# Nanobody variants against a Rhodobacterales DUF3572 family protein

The target is a DUF3572 family protein from Rhodobacterales.

Target sequence: MQRSRQAINREAAEVIGIQALGWLATQDDILMAFLGATGASMDDLRRGATDHAFLASVLGFLGNDDDWIRAFCDEVGLPYEQPMLAMQMLAGPSMMHWT

Starting nanobody, numbered sequentially along the chain: EVQLLESGGGEVQPGGSLRLSCAASGIFLQLYMMSWYRQAPGKQREWVSTILYTGSTYYAESVKGRFTISRDNAKNTLYLQMSSLRAEDTAVYYCAAKLNFGPDRPSTDEKYYKYWGQGTLVTVKP

Folding the sequences together gives this model.
């Protein structure tokens, strides 16, 4: 596996996570899939903007579908590798999942 | 469907005050870069004020000290408190929202705002 040597700082990762949550909330089908997969409520979405673990879960969910990642990144003007870098930063070492 | 609905416009005397509201549906307003724009008759639309998702606020020089942008996340509503109103503040006021933001892209270029309200008229008359 080739891992990018580019890291993003925590502030940039937080911005990307916030953008992903805001974008997800406008995507009816993807939003319904996220709520179904995670058991999250609409109130959880409202409160999740300040919860790095929750933002990481949003980014991780979007990463399951390349078309979702492309649509998100195209809307907010991001390189396509940035959401996964942000997810990793927000999850932190203790929240990293296996490879 | 996303909607932004402005209200609170009206006629007011010079030196008077008004509070504009922008009720949002279909988005969580607190996650967006939210701005007020205005368009006076015969002029181009101009930026007035911005509030970032962090709560940081910014103002055009022509309104600094007189206008205050704020939001109520529980009501999903953006506000513009206008005071010391002048004739040149007469305009249709619009709220707008964008997600295309970041530390290096605080741009207030209108083309980056995806959602716009229909506007509310503010008239300042002696």
């Amino acid at each position: 596996m080739q891992r990018s040597r580019q890291a993003i700082n925590r502030e940039a990762a937080e911005v990307i996570g916030i953008q992903a949550l805001g974008w997800l909330a406008t995507q009816d089908d993807i939003l319904m899939a996220f709520l179904g997969a995670t058991g999250a409520s609409m109130d959880d979405l409202r409160r999740g903007a300040t919860d790095h673990a929750f933002l990481a879960s949003v980014l991780g969910f979007l990463g399951n579908d390349d078309d979702w990642i492309r649509a998100f990144c195209d809307e907010v003007g991001l390189p396509y590798e940035q959401p996964m870098l942000a997810m990793q930063m927000l999850a932190g070492p203790s929240m990293m999942h296996w490879t | 469907e996303v909607q932004l609905l402005e209200s609170g416009g009206g006629e007011v005397q010079p030196g008077g005050s008004l509070r504009l509201s922008c009720a949002a549906s279909g988005i969580f307003l607190q996650l967006y870069m939210m701005s007020w724009y205005r368009q006076a008759p015969g002029k181009q639309r101009e930026w007035v004020s911005t509030i970032l998702y962090t709560g940081s606020t910014y103002y055009a020089e022509s309104v600094k000290g007189r206008f205050t942008i704020s939001r109520d996340n529980a009501k999903n509503t953006l506000y513009l408190q206008m005071s010391s109103l002048r004739a040149e503040d007469t305009a249709v006021y619009y709220c707008a929202a964008k997600l295309n933001f970041g530390p290096d892209r605080p741009s207030t270029d209108e083309k980056y705002y995806k959602y716009w309200g229909q506007g509310t008229l503010v008239t300042v008359k002696p």

The structures and binding effects described here are computed, so they are plausible estimates rather than measurements.

## 1. Q30L

Of the starting template and the Q30L variant, the better predicted binder is the template. Binder Q30, in CDR1, hydrogen-bonds to the backbone of target R46. A leucine side chain cannot make that bond, which may be why the variant has no reliable pose. The template keeps Q30.

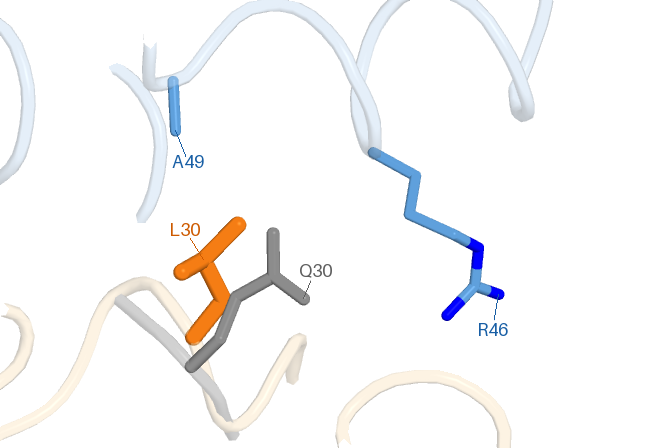
Q30L overlaid on the template's pose near target R46 and A49, with the old side chain gray, the new one orange and target residues blue. Here and below, any dashes link polar atoms that lie close in one sampled model; the text follows the consensus of the predictions, so the two can differ.

## 2. Q30E

In silico, the Q30E variant's affinity improves over the template. In place of the backbone hydrogen bond, glutamate lies against target R46 and forms a salt bridge with it. Binder framework residue N76 also gains a hydrogen bond to that arginine. Charge pairing is the likely benefit, and this variant becomes the template.

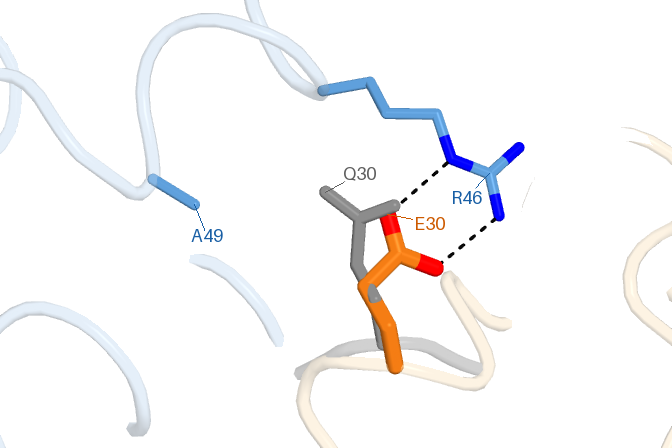
Q30E beside target R46 and A49.

## 3. E30Q+G102N

E30Q+G102N seems to diminish predicted affinity sharply. Restoring glutamine removes the charge that pairs with target R46, and the variant cannot be placed with confidence. Binder G102, in CDR3, has no persistent target contact, though glycine might permit a loop shape that asparagine resists. Both substitutions may contribute, and neither is kept.

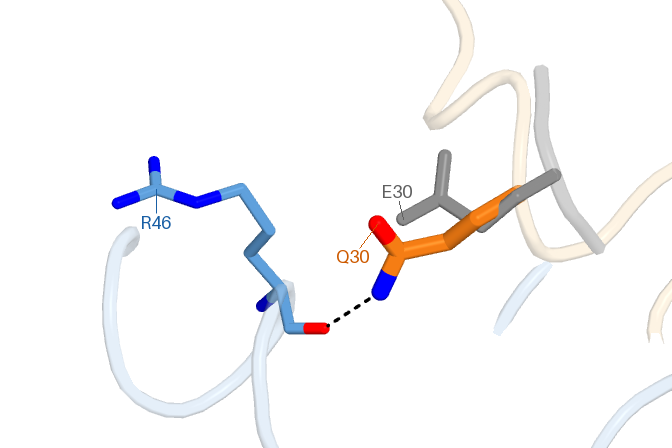
E30Q beside target R46.

## 4. L31D+Y32N

Against the target, the L31D+Y32N form is predicted to perform far worse than the template. In CDR1, binder L31 rests on target I18 and L21, while binder Y32 only grazes target G22 and T26. The variant finds no dependable binding mode. Placing a carboxylate against a hydrophobic patch is probably costly, but its effect cannot be separated from the loss of the aromatic ring. The template stands.

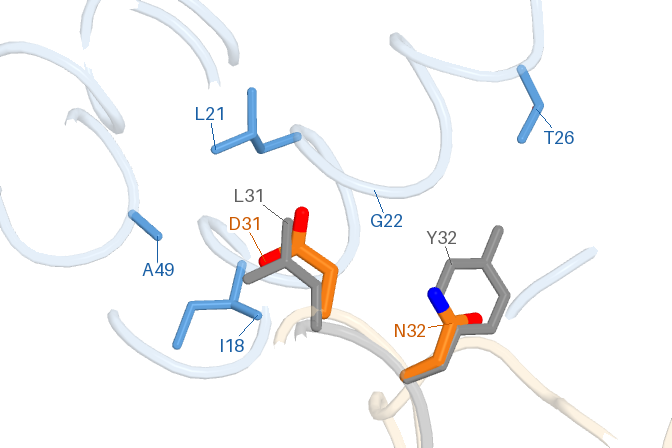
L31D+Y32N overlaid on the template's pose, with target I18, L21, G22 and T26.

## 5. N100R

Between the template and the N100R variant, the predictions favor the template by a wide margin. Binder N100, in CDR3, sits against target V76, whereas with arginine the whole pose becomes uncertain. That leaves no trustworthy new contacts to explain the drop, and the variant is set aside.

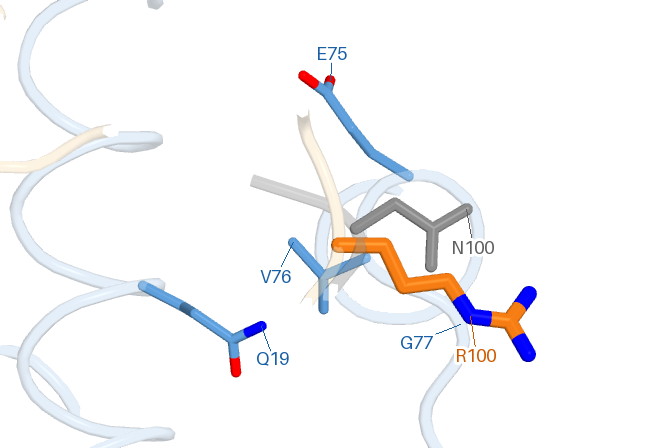
N100R overlaid on the template's pose, with target Q19, E75, V76 and G77.

## 6. Y32F

Computed affinity rises with Y32F relative to the template. Binder Y32 only brushes target G22 and T26, but phenylalanine settles onto G22. Glycine leaves the helix surface open, and a ring without a hydroxyl may fit there more easily. Binder R105 also gains a hydrogen bond to the backbone of target G77. Y32F is carried forward.

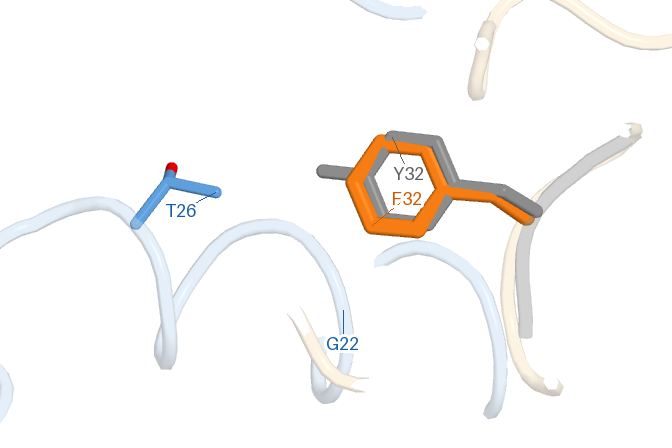
Y32F beside target G22 and T26.

## 7. N100R+T108V

N100R+T108V appears to enhance modelled affinity. Binder R100 keeps the contact that asparagine makes with target V76 and adds a hydrogen bond to the backbone of target D74, while binder R105 loses its bond to target G77. CDR3 position 108 has no lasting target contact with either side chain.

N100R alone fares very poorly in variant 5, so the difference could come from T108V, from the F32 now present, or from both. The pair enters the template with neither substitution credited separately.

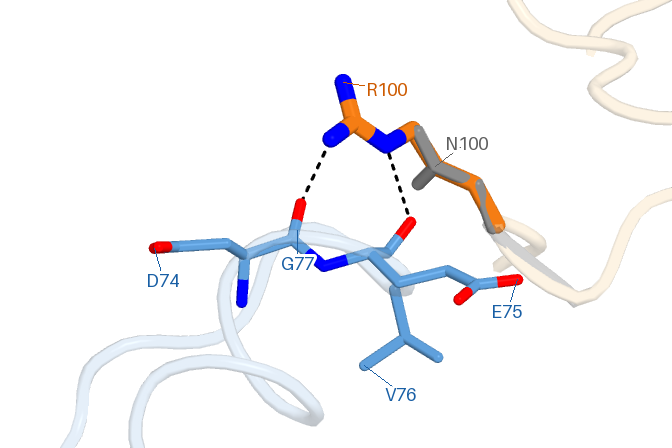
N100R beside target D74, E75, V76 and G77.

## 8. L31F

The L31F form is expected to bind the target less well than the template. Phenylalanine retains leucine's contacts with target I18, L21 and G22 and extends to R46 and A49, but binder N76 loses its hydrogen bond to target R46. The larger ring may disturb the arrangement around that arginine, so touching more of the target need not help. L31 stays.

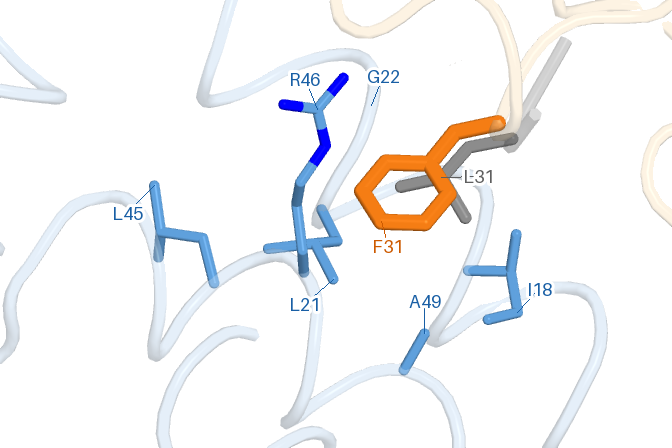
L31F among target I18, L21, G22, R46 and A49.

## 9. F32K

Of the template and the F32K variant, the template is by far the better predicted binder. The ring of binder F32 covers target G22, and with lysine no convincing pose emerges. A flexible, charged side chain is probably a poor replacement for a flat nonpolar face against this helix. F32 is retained.

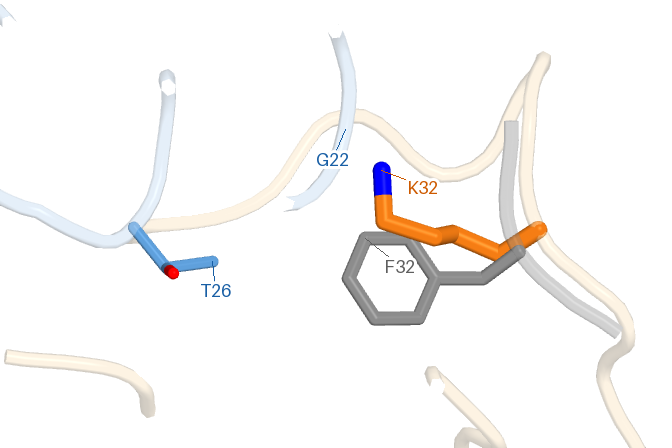
F32K overlaid on the template's pose, with target G22 and T26.

## 10. K98G

In silico, K98G improves affinity over the template. Neither lysine nor glycine at this CDR3 position contacts the target consistently. Nearby, however, binder L99 gains packing against target V76, and binder P103 against target V15. The effect therefore looks indirect, perhaps because glycine lets the loop seat more closely. K98G joins the template.

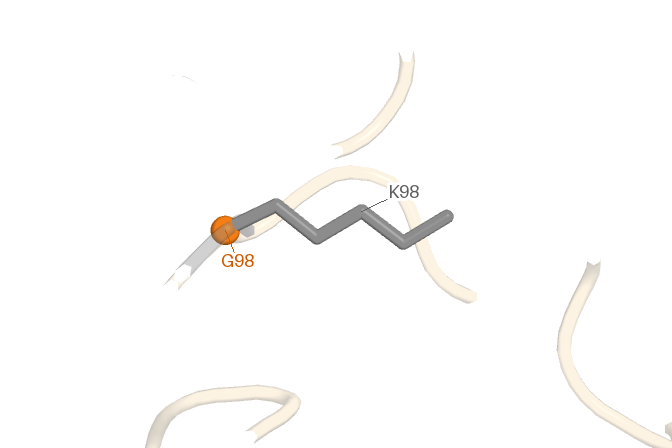
K98G, with no target residue close enough to be drawn.

## 11. P103N

P103N seems to leave predicted affinity intact. Binder P103, in CDR3, lies against target E11 and V15, whereas asparagine only skims these residues and target A12. The looser contact has little apparent cost, suggesting that this position is not a major anchor. The template keeps P103.

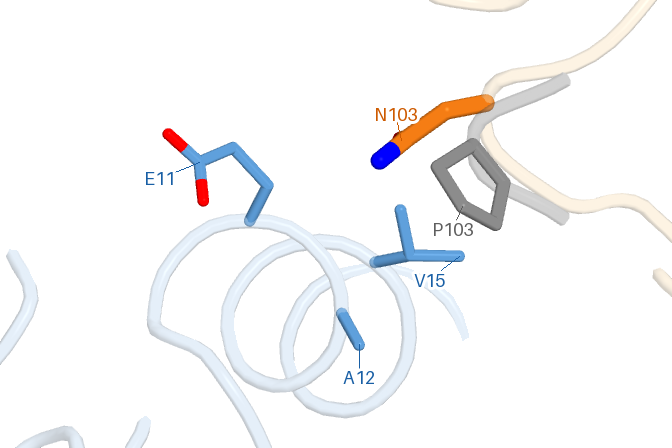
P103N beside target E11, A12 and V15.

## 12. Y53F

Against the target, the Y53F form is predicted to perform on a par with the template. Both rings at this CDR2 position meet target I18. Phenylalanine also reaches target V15, while binder L99 loses its contact with target V76. The hydroxyl appears dispensable, but removing it brings no clear gain, and Y53 stays.

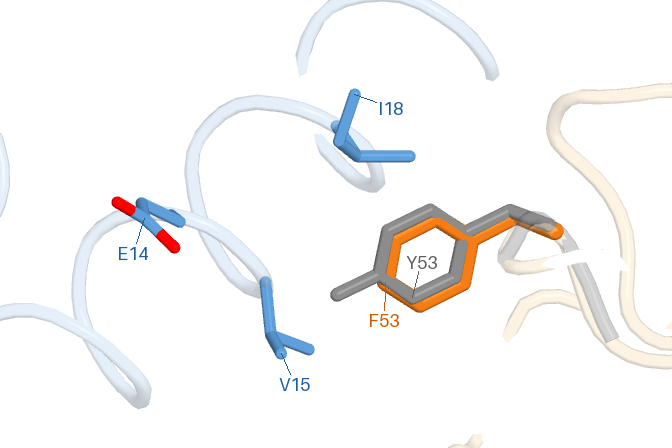
Y53F beside target E14, V15 and I18.

## 13. L31V+L99Y

Between the template and L31V+L99Y, the template is much the stronger modelled binder. The shorter valine makes only glancing contact with target I18, L21 and G22, which binder L31 covers. In CDR3, binder L99 nestles against target G22, W23 and V76 and hydrogen-bonds through its backbone to target Q19. Tyrosine instead lies along target Q19, W23, E75 and V76 without that bond.

Binder F101 also loses its backbone bond to target Q19, and binder N76 its bond to target R46. Too little bulk at one site and too much at the other may unseat the loops, though neither substitution is isolated. Both are dropped.

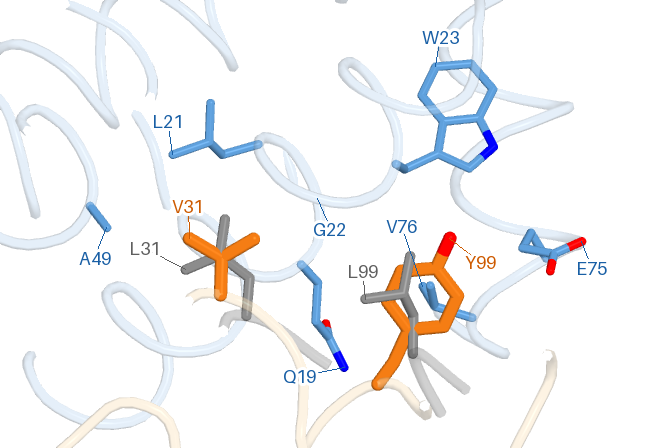
L31V+L99Y among target Q19, L21, G22, W23, E75 and V76.

## 14. F28D+L99V

Computed affinity declines steeply with F28D+L99V. Binder F28, in CDR1, normally fits against target A25, M42, L45 and R46, while binder L99 fills the site around target W23. The variant has no reliable pose. Charge in a largely nonpolar pocket and a shorter side chain at position 99 could each be responsible. The template is unchanged.

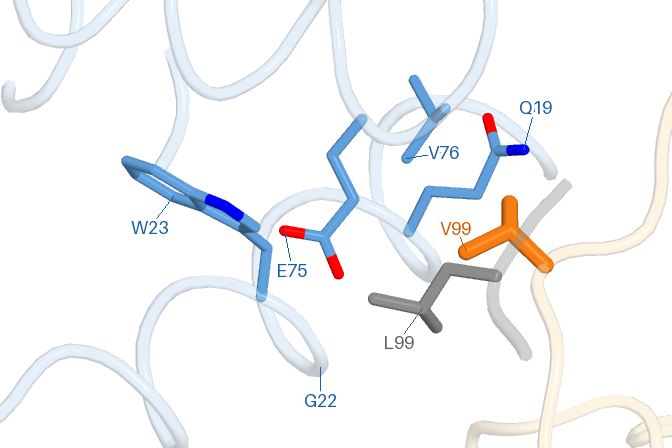
L99V overlaid on the template's pose, with target Q19, G22, W23 and V76.

## 15. L99N+K114D

L99N+K114D appears to weaken predicted binding greatly. Asparagine keeps leucine's backbone bond to target Q19 and adds a bond to that residue's backbone. It still meets target V76 but gives up the packing on G22 and W23. In CDR3, binder K114 forms a salt bridge with target E75, and aspartate puts a like charge there instead. Lost hydrophobic contact and repulsion plausibly both contribute, and neither substitution is kept.

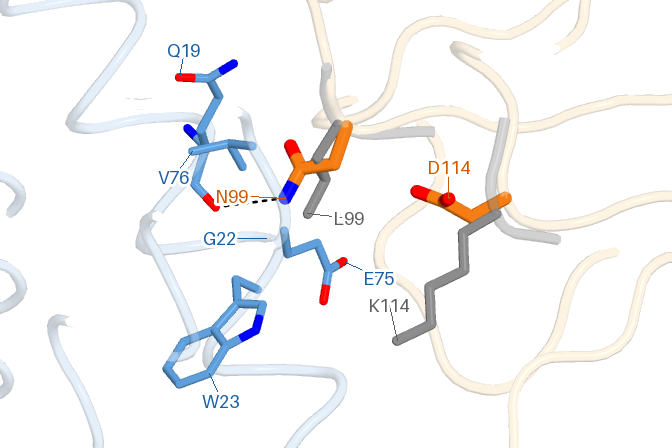
L99N+K114D among target Q19, G22, W23, E75 and V76.

## 16. F28I

The F28I form is expected to bind about as well as the template. Isoleucine preserves the contacts with target A25, L45 and R46 but not M42, and binder framework residue N73 loses its backbone hydrogen bond to target R46. A sizeable aliphatic side chain seems sufficient here. The template retains F28.

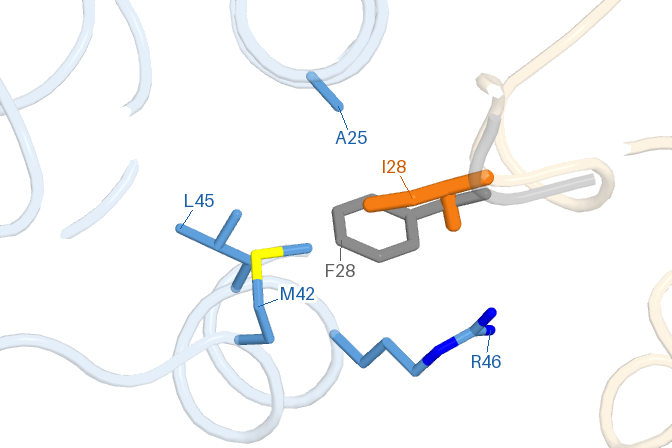
F28I among target A25, M42, L45 and R46.

## The final design and what the target wants

The best design overall is variant 10, which carries Q30E+Y32F+K98G+N100R+T108V and is predicted to bind far better than the starting nanobody.

Final sequence: EVQLLESGGGEVQPGGSLRLSCAASGIFLELFMMSWYRQAPGKQREWVSTILYTGSTYYAESVKGRFTISRDNAKNTLYLQMSSLRAEDTAVYYCAAGLRFGPDRPSVDEKYYKYWGQGTLVTVKP

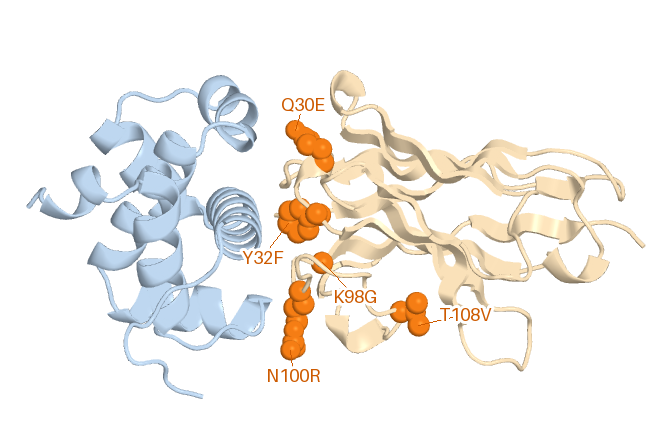
The whole final complex, with the target pale blue, the binder pale orange and the side chains that differ from the start as orange spheres.

The predictions favor well-fitted hydrophobic side chains against the target's helices. In CDR1, this means phenylalanine or isoleucine at 28 against target A25 and L45, leucine at 31 against target I18 and L21, and phenylalanine at 32 over target G22. In CDR3, leucine at 99 covers target W23 and V76, and the backbones of binder L99 and F101 bond to target Q19. The case for L99 is less direct, since every replacement comes with a second substitution.

Around this core, the predictions favor complementary charges: binder E30 for target R46, supported by framework N73 and N76, and probably binder K114 for target E75. Glycine is preferred to lysine at binder position 98, and G102 is prudent to keep. Binder R100 and V108 are supported only as a pair, on a template carrying F32. Binder positions 53 and 103 tolerate the substitutions tried.

On the binder, the predictions disfavor leucine at 30, phenylalanine at 31 and lysine at 32. Paired substitutions also argue against aspartate at 28, 31 or 114, and against changes that break the backbone bonds to target Q19.